# A helical minibinder for a Clonostachys NUDE domain protein

A lone tryptophan stands out from the N-terminal helix of the target, a NUDE domain-containing protein from Clonostachys (the sequence may be just one domain). An 86-residue, two-helix minibinder lies along that helix and also reaches a distant stretch of the chain. Every structure here is predicted, and every effect rests on a computed assessment of the interface, not a measurement.

Target sequence: MSSENFDAKWTELSKAMAKLKDQTKECREALDKTESMSDEALEAKITALKSSNEEIKNQMKLLDAEEKNIEEKYRSMVQFKFVQESISDHRDSERMEFGAKITDLGAEMEINNLLIKSLEDSRREKSGGSEAK

Starting binder: SPDKEEIRRKFQEVLDASEKYQDVLESIMEKLRKAHEAVESSSDPDSEEEIEELIELIEEVLDILYELRQKFRQQIYDLLKEWQSA

Backbone model:
């Protein structure tokens, strides 16, 4: 029981740290390398960020489905009056956790969208300069 | 442009701070993982209480990490918006 709870919390911590590390690295690479990158390298970065956003959208869909399944579970349990008060606090805590997860994924996608725009603008500047000549 | 050079400097400072906090938090995580391994290899009857204490420490580190991520993302968002306007 406690060892399983440790592993779940450890996994959550590791994933949260990995997200911070990955975003910090992506931002640094975009800042340091954009002017010197080839068109192919810029396109690869843009594609990777778009693929990350598609994974984020899929994770948000799964969380929405999971939240709906848990709400159905709580609705069926609430018909037993003797458990209503203890279930209410647990349900509120799970709702807040789902909300926080959705907000976090949204914030990650907003950063990815701004990075994509920055890379696309750099690519267009290089192409526009070439075409003008 | 001078405006973009100043934004780039602010960007570097935010990224450097993020990496420093990552190093500190990773050091703490390594110590928590080793403590958990030591408790799990123990035959001590109190090992479940010790694991619960480690879980509480993980939750504290998680709170710090989520706050740092939120601050980092807000700073990067603001700088990227400035960059796109410059």
């Amino acid at each position: 029981m406690s060892s399983e709870n440790f592993d779940a919390k450890w996994t959550e911590l590791s994933k949260a740290m990995a997200k911070l590390k990955d975003q910090t690295k992506e931002c640094r690479e975009a800042l340091d390398k954009t002017e010197s990158m080839s068109d192919e390298a810029l396109e690869a970065k843009i594609t990777a960020l778009k693929s990350s956003n598609e994974e984020i959208k899929n994770q948000m869909k799964l969380l929405d489905a999971e939240e709906k399944n848990i709400e159905e579970k709580y609705r069926s349990m609430v018909q037993f009056k003797f458990v209503q008060e203890s279930i209410s606090d647990h349900r509120d805590s799970e709702r807040m956790e789902f909300g926080a997860k959705i907000t976090d994924l949204g914030a990650e996608m907003e950063i990815n969208n701004l990075l994509i725009k920055s890379l696309e603008d750099s690519r267009r500047e290089k192409s526009g300069g070439s075409e003008a000549k | 442009s001078p405006d973009k050079e100043e934004i780039r400097r602010k960007f570097q400072e935010v990224l450097d701070a993020s990496e420093k906090y990552q190093d500190v938090l990773e050091s703490i995580m390594e110590k928590l993982r080793k403590a958990h391994e030591a408790v799990e290899s123990s035959s001590d009857p109190d090992s479940e209480e010790e694991i619960e204490e480690l879980i509480e420490l993980i939750e504290e580190v998680l709170d710090i990490l989520y706050e740092l991520r939120q601050k980092f993302r807000q700073q990067i968002y603001d700088l990227l918006k400035e960059w796109q306007s410059a």

Each mutant is made from, and compared with, the template, meaning the best design so far. All changes are in the binder, and target residues are identified as such.

## The ends and middle of the contact face

The first mutant is p.Met29Asp/p.Ile51Phe/p.Leu80Phe. Met29 rests on target Trp10, Leu13 and Met17, Ile51 on target Ser2, and Leu80 on target Leu114 and Leu115. It ranks far worse, with no reliable placement of the binder. A carboxylate facing a hydrophobic patch is a plausible cause, though the two new rings may contribute.

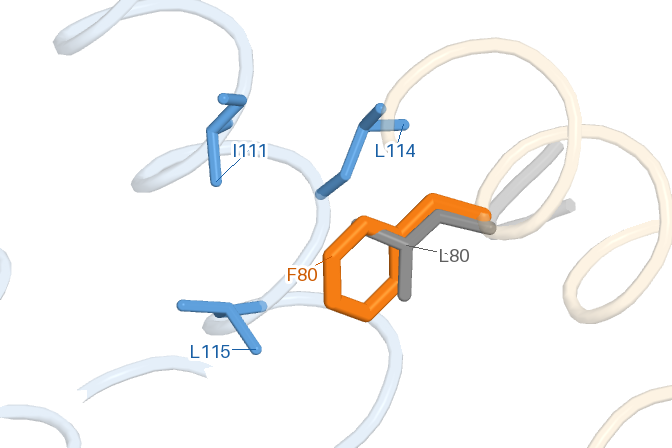
Binder p.Leu80Phe near target Ile111, Leu114 and Leu115, with the old side chain gray, the new one orange and target residues blue. Only one of the repeated predictions is pictured each time, with dashes for its possible hydrogen bonds; only those that persist from model to model count as bonds in the text.

In p.Arg8Lys/p.Phe72Tyr/p.Ile76Leu, each residue gives way to a close relative. Arg8 hydrogen-bonds to the backbone of target Leu31 and pairs with target Glu35. Phe72 lies against target Leu20, Gln23 and Thr24, and Ile76 against target Ile111. This too ranks far worse, and the complex is too uncertain to read. An added hydroxyl or a moved branch may disturb a close fit, but no change is isolated.

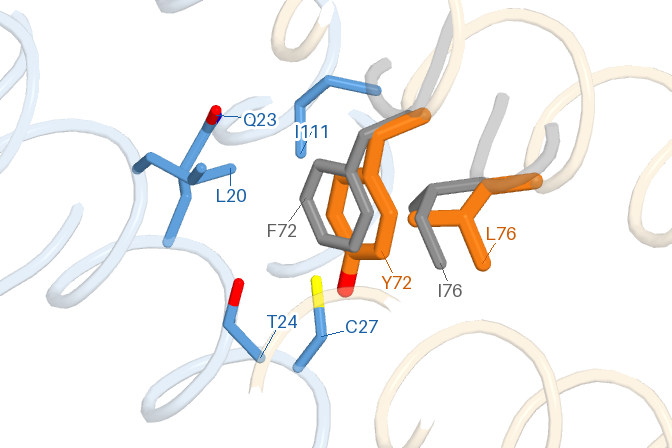
Binder p.Phe72Tyr/p.Ile76Leu, overlaid on the template's pose, near target Leu20, Gln23, Thr24 and Ile111.

With p.Val61Ser, a small polar residue replaces a valine that touches target Leu13. The ranking is about unchanged, so the template stays. Serine still reaches Leu13, although Arg69 loses contact with target Ala16. Valine's bulk seems dispensable in this pose.

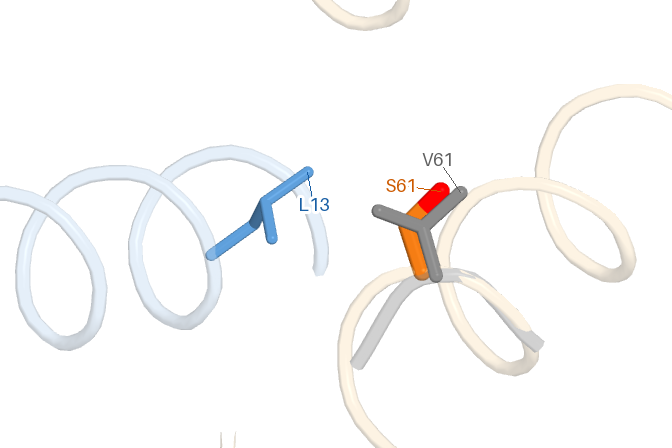
Binder p.Val61Ser beside target Leu13.

## Binder helix 2 against the target's first helix

The mutant p.Ile58Glu/p.Arg69Met/p.Arg73Lys alters three well-connected residues. Ile58 contacts target Phe6, Lys9, Trp10 and Leu13. Arg69 hydrogen-bonds to the backbone of target Ala16, and both arginines form salt bridges with target Asp104. Arg73 also bonds to target Gln23 and lies along target Ala107, Glu108 and Ile111. The result ranks worse, and the binder shifts. Glu58 meets target Phe6 and Met77, Met69 meets target Leu13, Ala16 and Met17, and Lys73 meets target Lys19 and Leu20. Placing a charge in the aromatic patch while losing the arginines' bonds probably unsettles the pose.

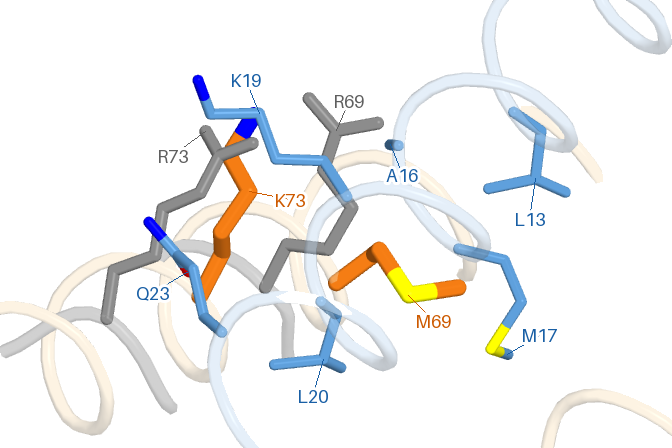
Binder p.Arg69Met/p.Arg73Lys near target Leu13, Ala16, Met17, Lys19 and Leu20, with the template overlaid on the new pose.

Next comes p.Glu19Gln/p.Tyr66Leu/p.Phe72Met. Glu19 pairs with target Arg28, Tyr66 hydrogen-bonds to target Glu12 and touches target Ala16, and Phe72 covers target Leu20, Gln23 and Thr24. It ranks far worse. In a shifted pose, Gln19 only grazes target Arg28, Leu66 hardly reaches Ala16, and Met72 has no consistent partner. All three positions give up contacts, so the cost may be shared.

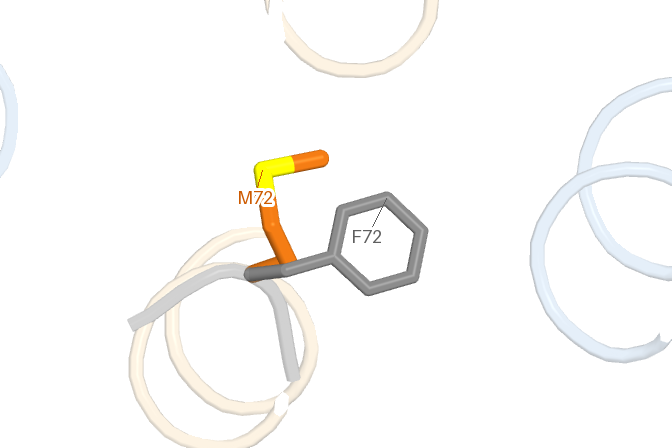
Binder p.Phe72Met, with the template overlaid on the new pose and no target residue near enough to draw.

The mutant p.Arg8Trp/p.Phe72Met/p.Ile76Asp revisits Arg8, by target Leu31 and Glu35, Phe72, by target Leu20, and Ile76, by target Ile111. Again the design ranks far worse, and no dependable pose emerges. Tryptophan cannot form arginine's salt bridge, and aspartate is a poor partner for isoleucine. Every mutant lacking Phe72 has fared badly, though each carries other changes.

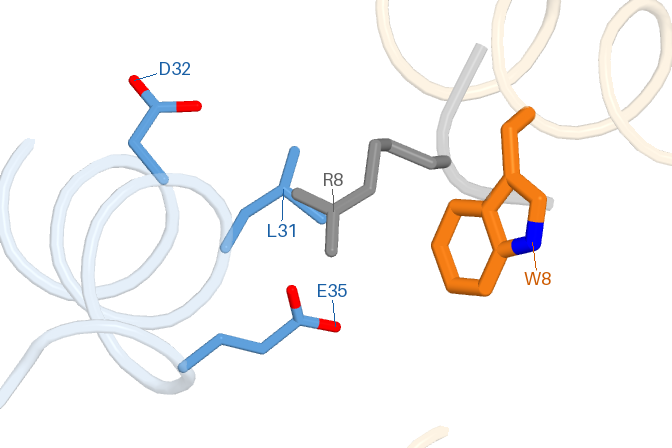
Binder p.Arg8Trp, overlaid on the template's pose, near target Leu31, Asp32 and Glu35.

## The N-terminal rim and the adjoining core

The single change p.Ile51Lys replaces an isoleucine that touches target Ser2. It ranks better and becomes the template. Lys51 has no lasting target contact, but its surroundings rearrange: Met29 gains target Ser14, Arg33 gains target Phe6, and Glu59 bonds to target Asn5. Some contacts go, including the bridge from Arg69 to target Asp104. Lysine may suit an exposed rim and let the helices settle differently, but the contacts give no direct explanation.

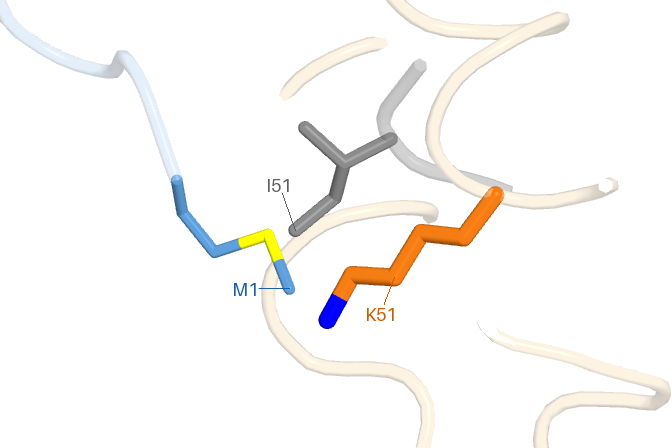
Binder p.Ile51Lys near target Met1, with the previous template overlaid on the new pose.

Three polar residues change in p.Gln12Phe/p.Glu59Gln/p.Arg69His. Gln12 hydrogen-bonds to target Asp32 and Glu59 to target Asn5. Arg69 bonds to the backbone of target Ala16, lies over target Met17 and Leu20, and now pairs with target Glu108. The mutant ranks far worse and cannot be placed with confidence. Histidine probably lacks the reach and charge to replace arginine, and phenylalanine cannot keep glutamine's hydrogen bond.

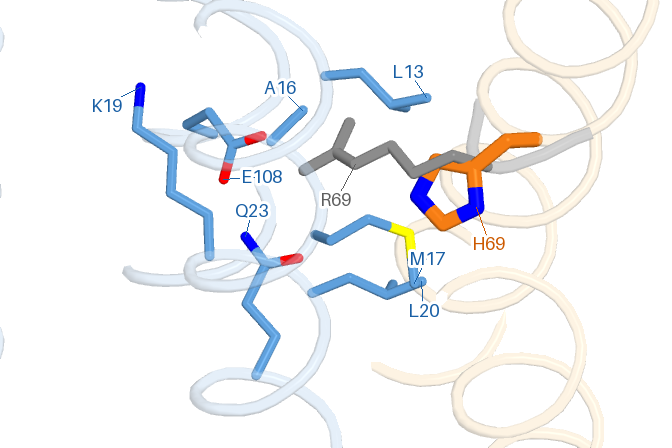
Binder p.Arg69His, overlaid on the template's pose, near target Ala16, Met17, Leu20 and Glu108.

The change p.Glu48Asp shortens a side chain that just brushes target Met1. It ranks level with the template and is not kept. Asp48 makes no regular contact, suggesting that the original touch contributes little.

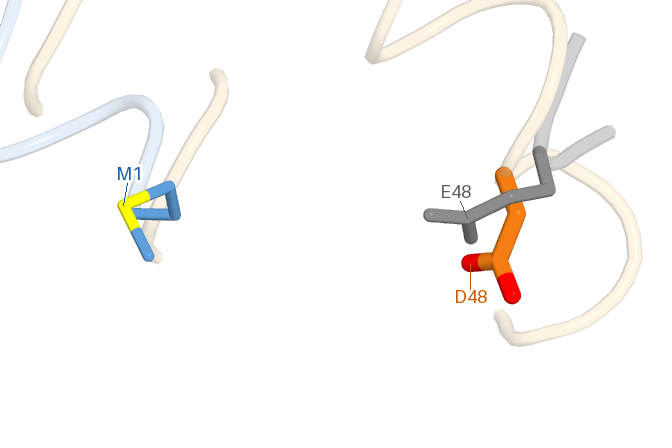
Binder p.Glu48Asp near target Met1.

In p.Leu65Val, a leucine resting on target Leu13 becomes shorter and branches closer to the backbone. This mutant ranks far worse. Val65 nevertheless touches target Leu13, Ala16 and Met17, while Phe11 loses target Cys27, Met29 loses target Ser14 and Arg33 loses target Phe6. The local contacts do not explain the drop. Valine is less favorable in helices and may also draw the binder into a poorer overall fit.

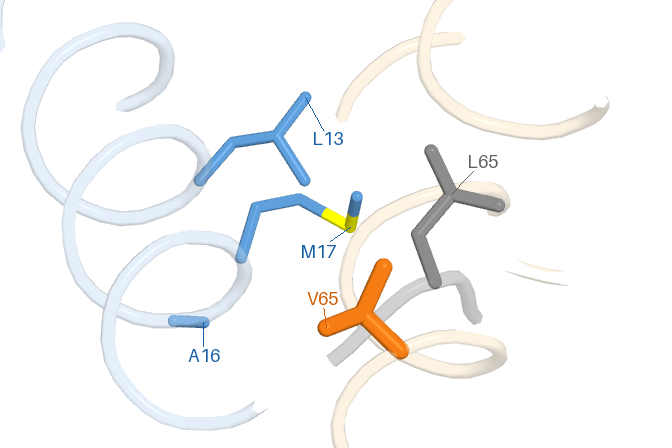
Binder p.Leu65Val near target Leu13, Ala16 and Met17, with the template overlaid on the new pose.

The mutant p.Glu48His/p.Lys51Tyr/p.Leu62Phe introduces three rings. Glu48 grazes target Met1, Lys51 has no fixed partner, and Leu62 contacts target Phe6, Lys9 and Trp10. It ranks worse. His48 stays marginal, Tyr51 spreads over target Met1, Ser2, Ser3 and Phe6 with backbone hydrogen bonds, and Phe62 moves to target Glu12 and Leu13. The contacts that Arg33 and Glu59 gained alongside Lys51 disappear, so filling the rim may undo that arrangement.

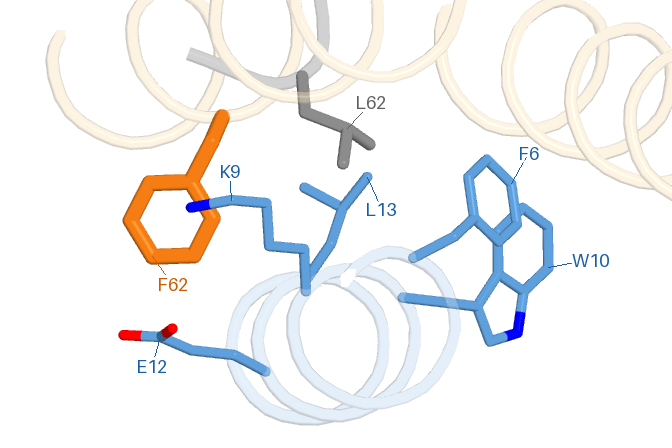
Binder p.Leu62Phe among target Phe6, Lys9, Trp10, Glu12 and Leu13.

With p.Glu40Met, a glutamate at the edge of contact with target Ser3 loses its charge. The ranking hardly moves, and the template stands. Met40 only skims target Ser2 and Ser3, apparently finding little hydrophobic surface to cover.

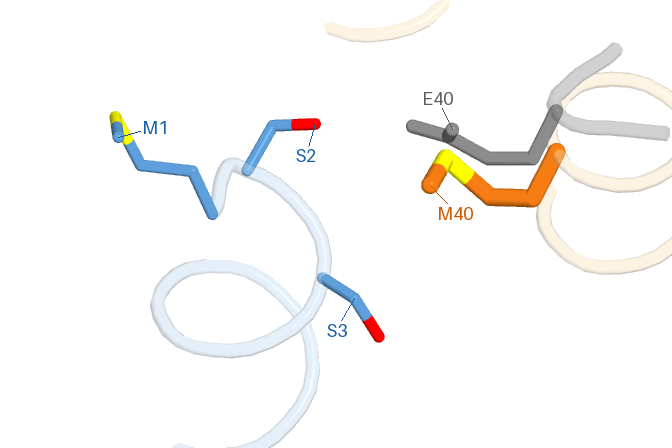
Binder p.Glu40Met near target Met1, Ser2 and Ser3.

## The patches around target Trp10 and Ile111

The mutant p.Leu32Ile/p.Ile76Val/p.Tyr77Ile puts β-branched residues at both patches. Leu32 is barely in reach of target Phe6, Ile76 lightly meets target Leu20, Thr24 and Cys27, and Tyr77 lies on target Glu110, Ile111 and Leu114. It ranks better and takes over as the template. Ile32 contacts target Phe6 and Trp10, Val76 sits on target Ile111, and Ile77 adds target Ala107 to the tyrosine's partners. Smaller side chains at 76 and 77 may let the helices nest more closely, though the credit cannot be divided.

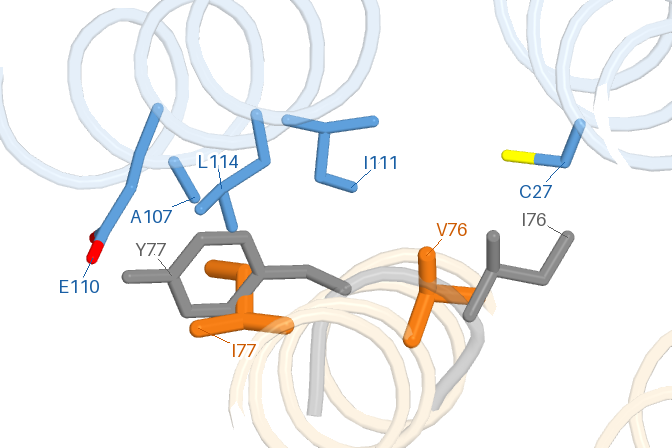
Binder p.Ile76Val/p.Tyr77Ile near target Ala107, Glu110, Ile111 and Leu114, with the previous template overlaid on the new pose.

In p.Met29Tyr/p.Ile32Leu/p.Arg73Gln, position 32 returns to leucine. Met29 touches target Trp10 and Leu13, and Ile32 touches target Phe6 and Trp10. Arg73 bonds to target Gln23 and forms salt bridges with target Asp104 and Glu108. The mutant ranks better, and all three changes enter the template. In a shifted pose, Tyr29 lies against target Phe6 and Trp10 and hydrogen-bonds to target Asp7. Leu32 keeps Trp10, Gln73 rests on target Leu20 and Ala107, and Phe11 gains target Thr24 and Arg28. The improved fit along the helix may outweigh the lost salt bridges.

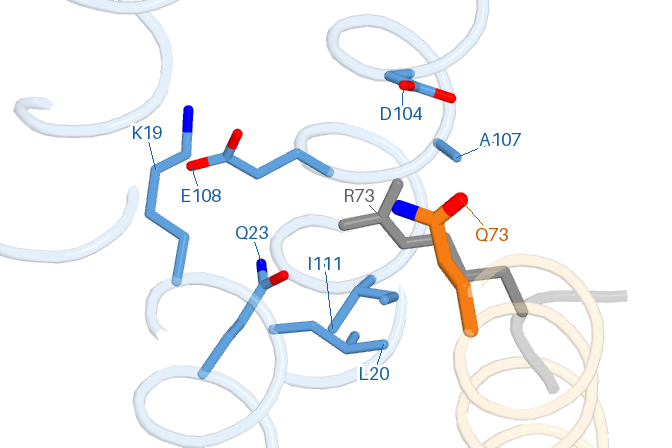
Binder p.Arg73Gln near target Leu20, Gln23, Asp104, Ala107 and Glu108.

The mutant p.Gln12Trp/p.Gln73Tyr/p.Trp83Leu redistributes aromatic bulk. Gln12 now hydrogen-bonds to target Arg28, Gln73 touches target Leu20 and Ala107, and Trp83 covers target Leu31. It ranks far worse. Trp12 scarcely meets Arg28, while Leu83 retains Leu31. Tyr73 adds target Asp104, Glu108 and Ile111, with a hydrogen bond to Glu108, but Arg69 loses its bond to the backbone of target Ala16. The large ring may displace that neighbor, although the other changes could matter as much.

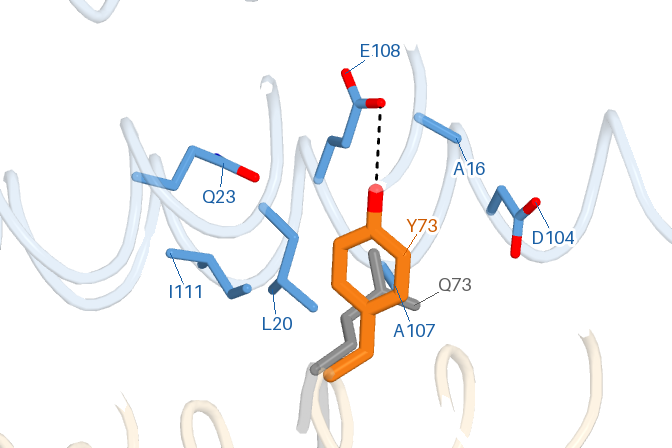
Binder p.Gln73Tyr near target Ala16, Leu20, Asp104, Ala107, Glu108 and Ile111.

In p.Tyr29Ile/p.Leu62Phe/p.Val76Ile, the outgoing residues are Tyr29, at target Phe6, Asp7 and Trp10, Leu62, at target Lys9 and Trp10, and Val76, at target Thr24 and Ile111. It ranks about the same and is not carried forward. Ile29 keeps only Trp10, Phe62 adds target Leu13, and Ile76 has the same partners as valine. Gains and losses may cancel, but neither Tyr29 nor Val76 appears indispensable, and Phe62 can be accommodated.

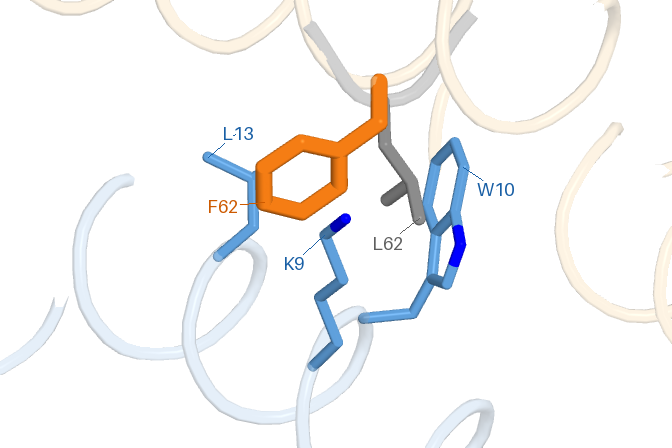
Binder p.Leu62Phe beside target Lys9, Trp10 and Leu13.

## What this target wants

The best design carries p.Met29Tyr/p.Ile51Lys/p.Arg73Gln/p.Ile76Val/p.Tyr77Ile. It ranks far better than the start, and its interface is predicted with confidence.

Final binder: SPDKEEIRRKFQEVLDASEKYQDVLESIYEKLRKAHEAVESSSDPDSEEEKEELIELIEEVLDILYELRQKFQQQVIDLLKEWQSA

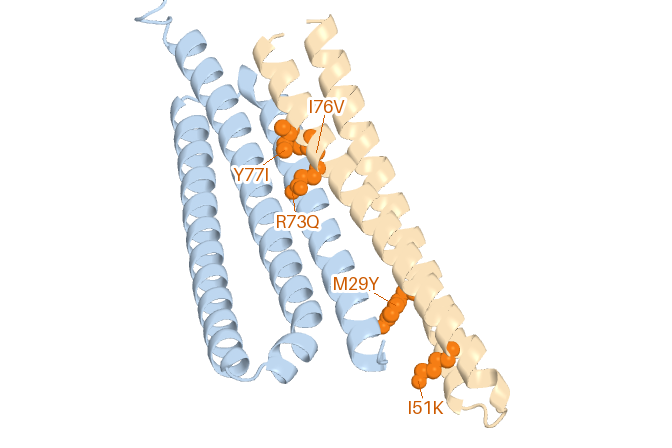
The whole final complex, with the target pale blue, the binder pale orange and side chains that differ from the start as orange spheres.

The predictions favor a continuous hydrophobic face along the target's first helix. Binder Leu25, Ile28, Tyr29, Leu32, Val61, Leu62 and Leu65 surround target Trp10, with Ile58 on target Phe6. Position 29 accepts aromatic or aliphatic side chains, whereas 65 prefers leucine to valine, the clearest single-residue result. Further along, binder Phe72 meets target Met17, and Phe11 and Leu15 cover the region around target Thr24 and Arg28. At the other patch, aliphatic residues at 76, 77 and 80 suit target Ile111 and Leu114.

Among polar residues, the predictions favor keeping binder Arg69 for the backbone of target Ala16, Gln12 for target Arg28 and Arg8 for target Asp32, although none is changed alone. Glutamine serves at 73, lysine beats isoleucine at 51, and the single changes at 40, 48 and 61 make little difference.

On the evidence of combined changes, avoid acidic residues at 29, 58 and 76, large rings at 12 and 51, and replacing Phe72. Extra contacts at one position are a poor guide here, since several mutants gain them and still rank worse.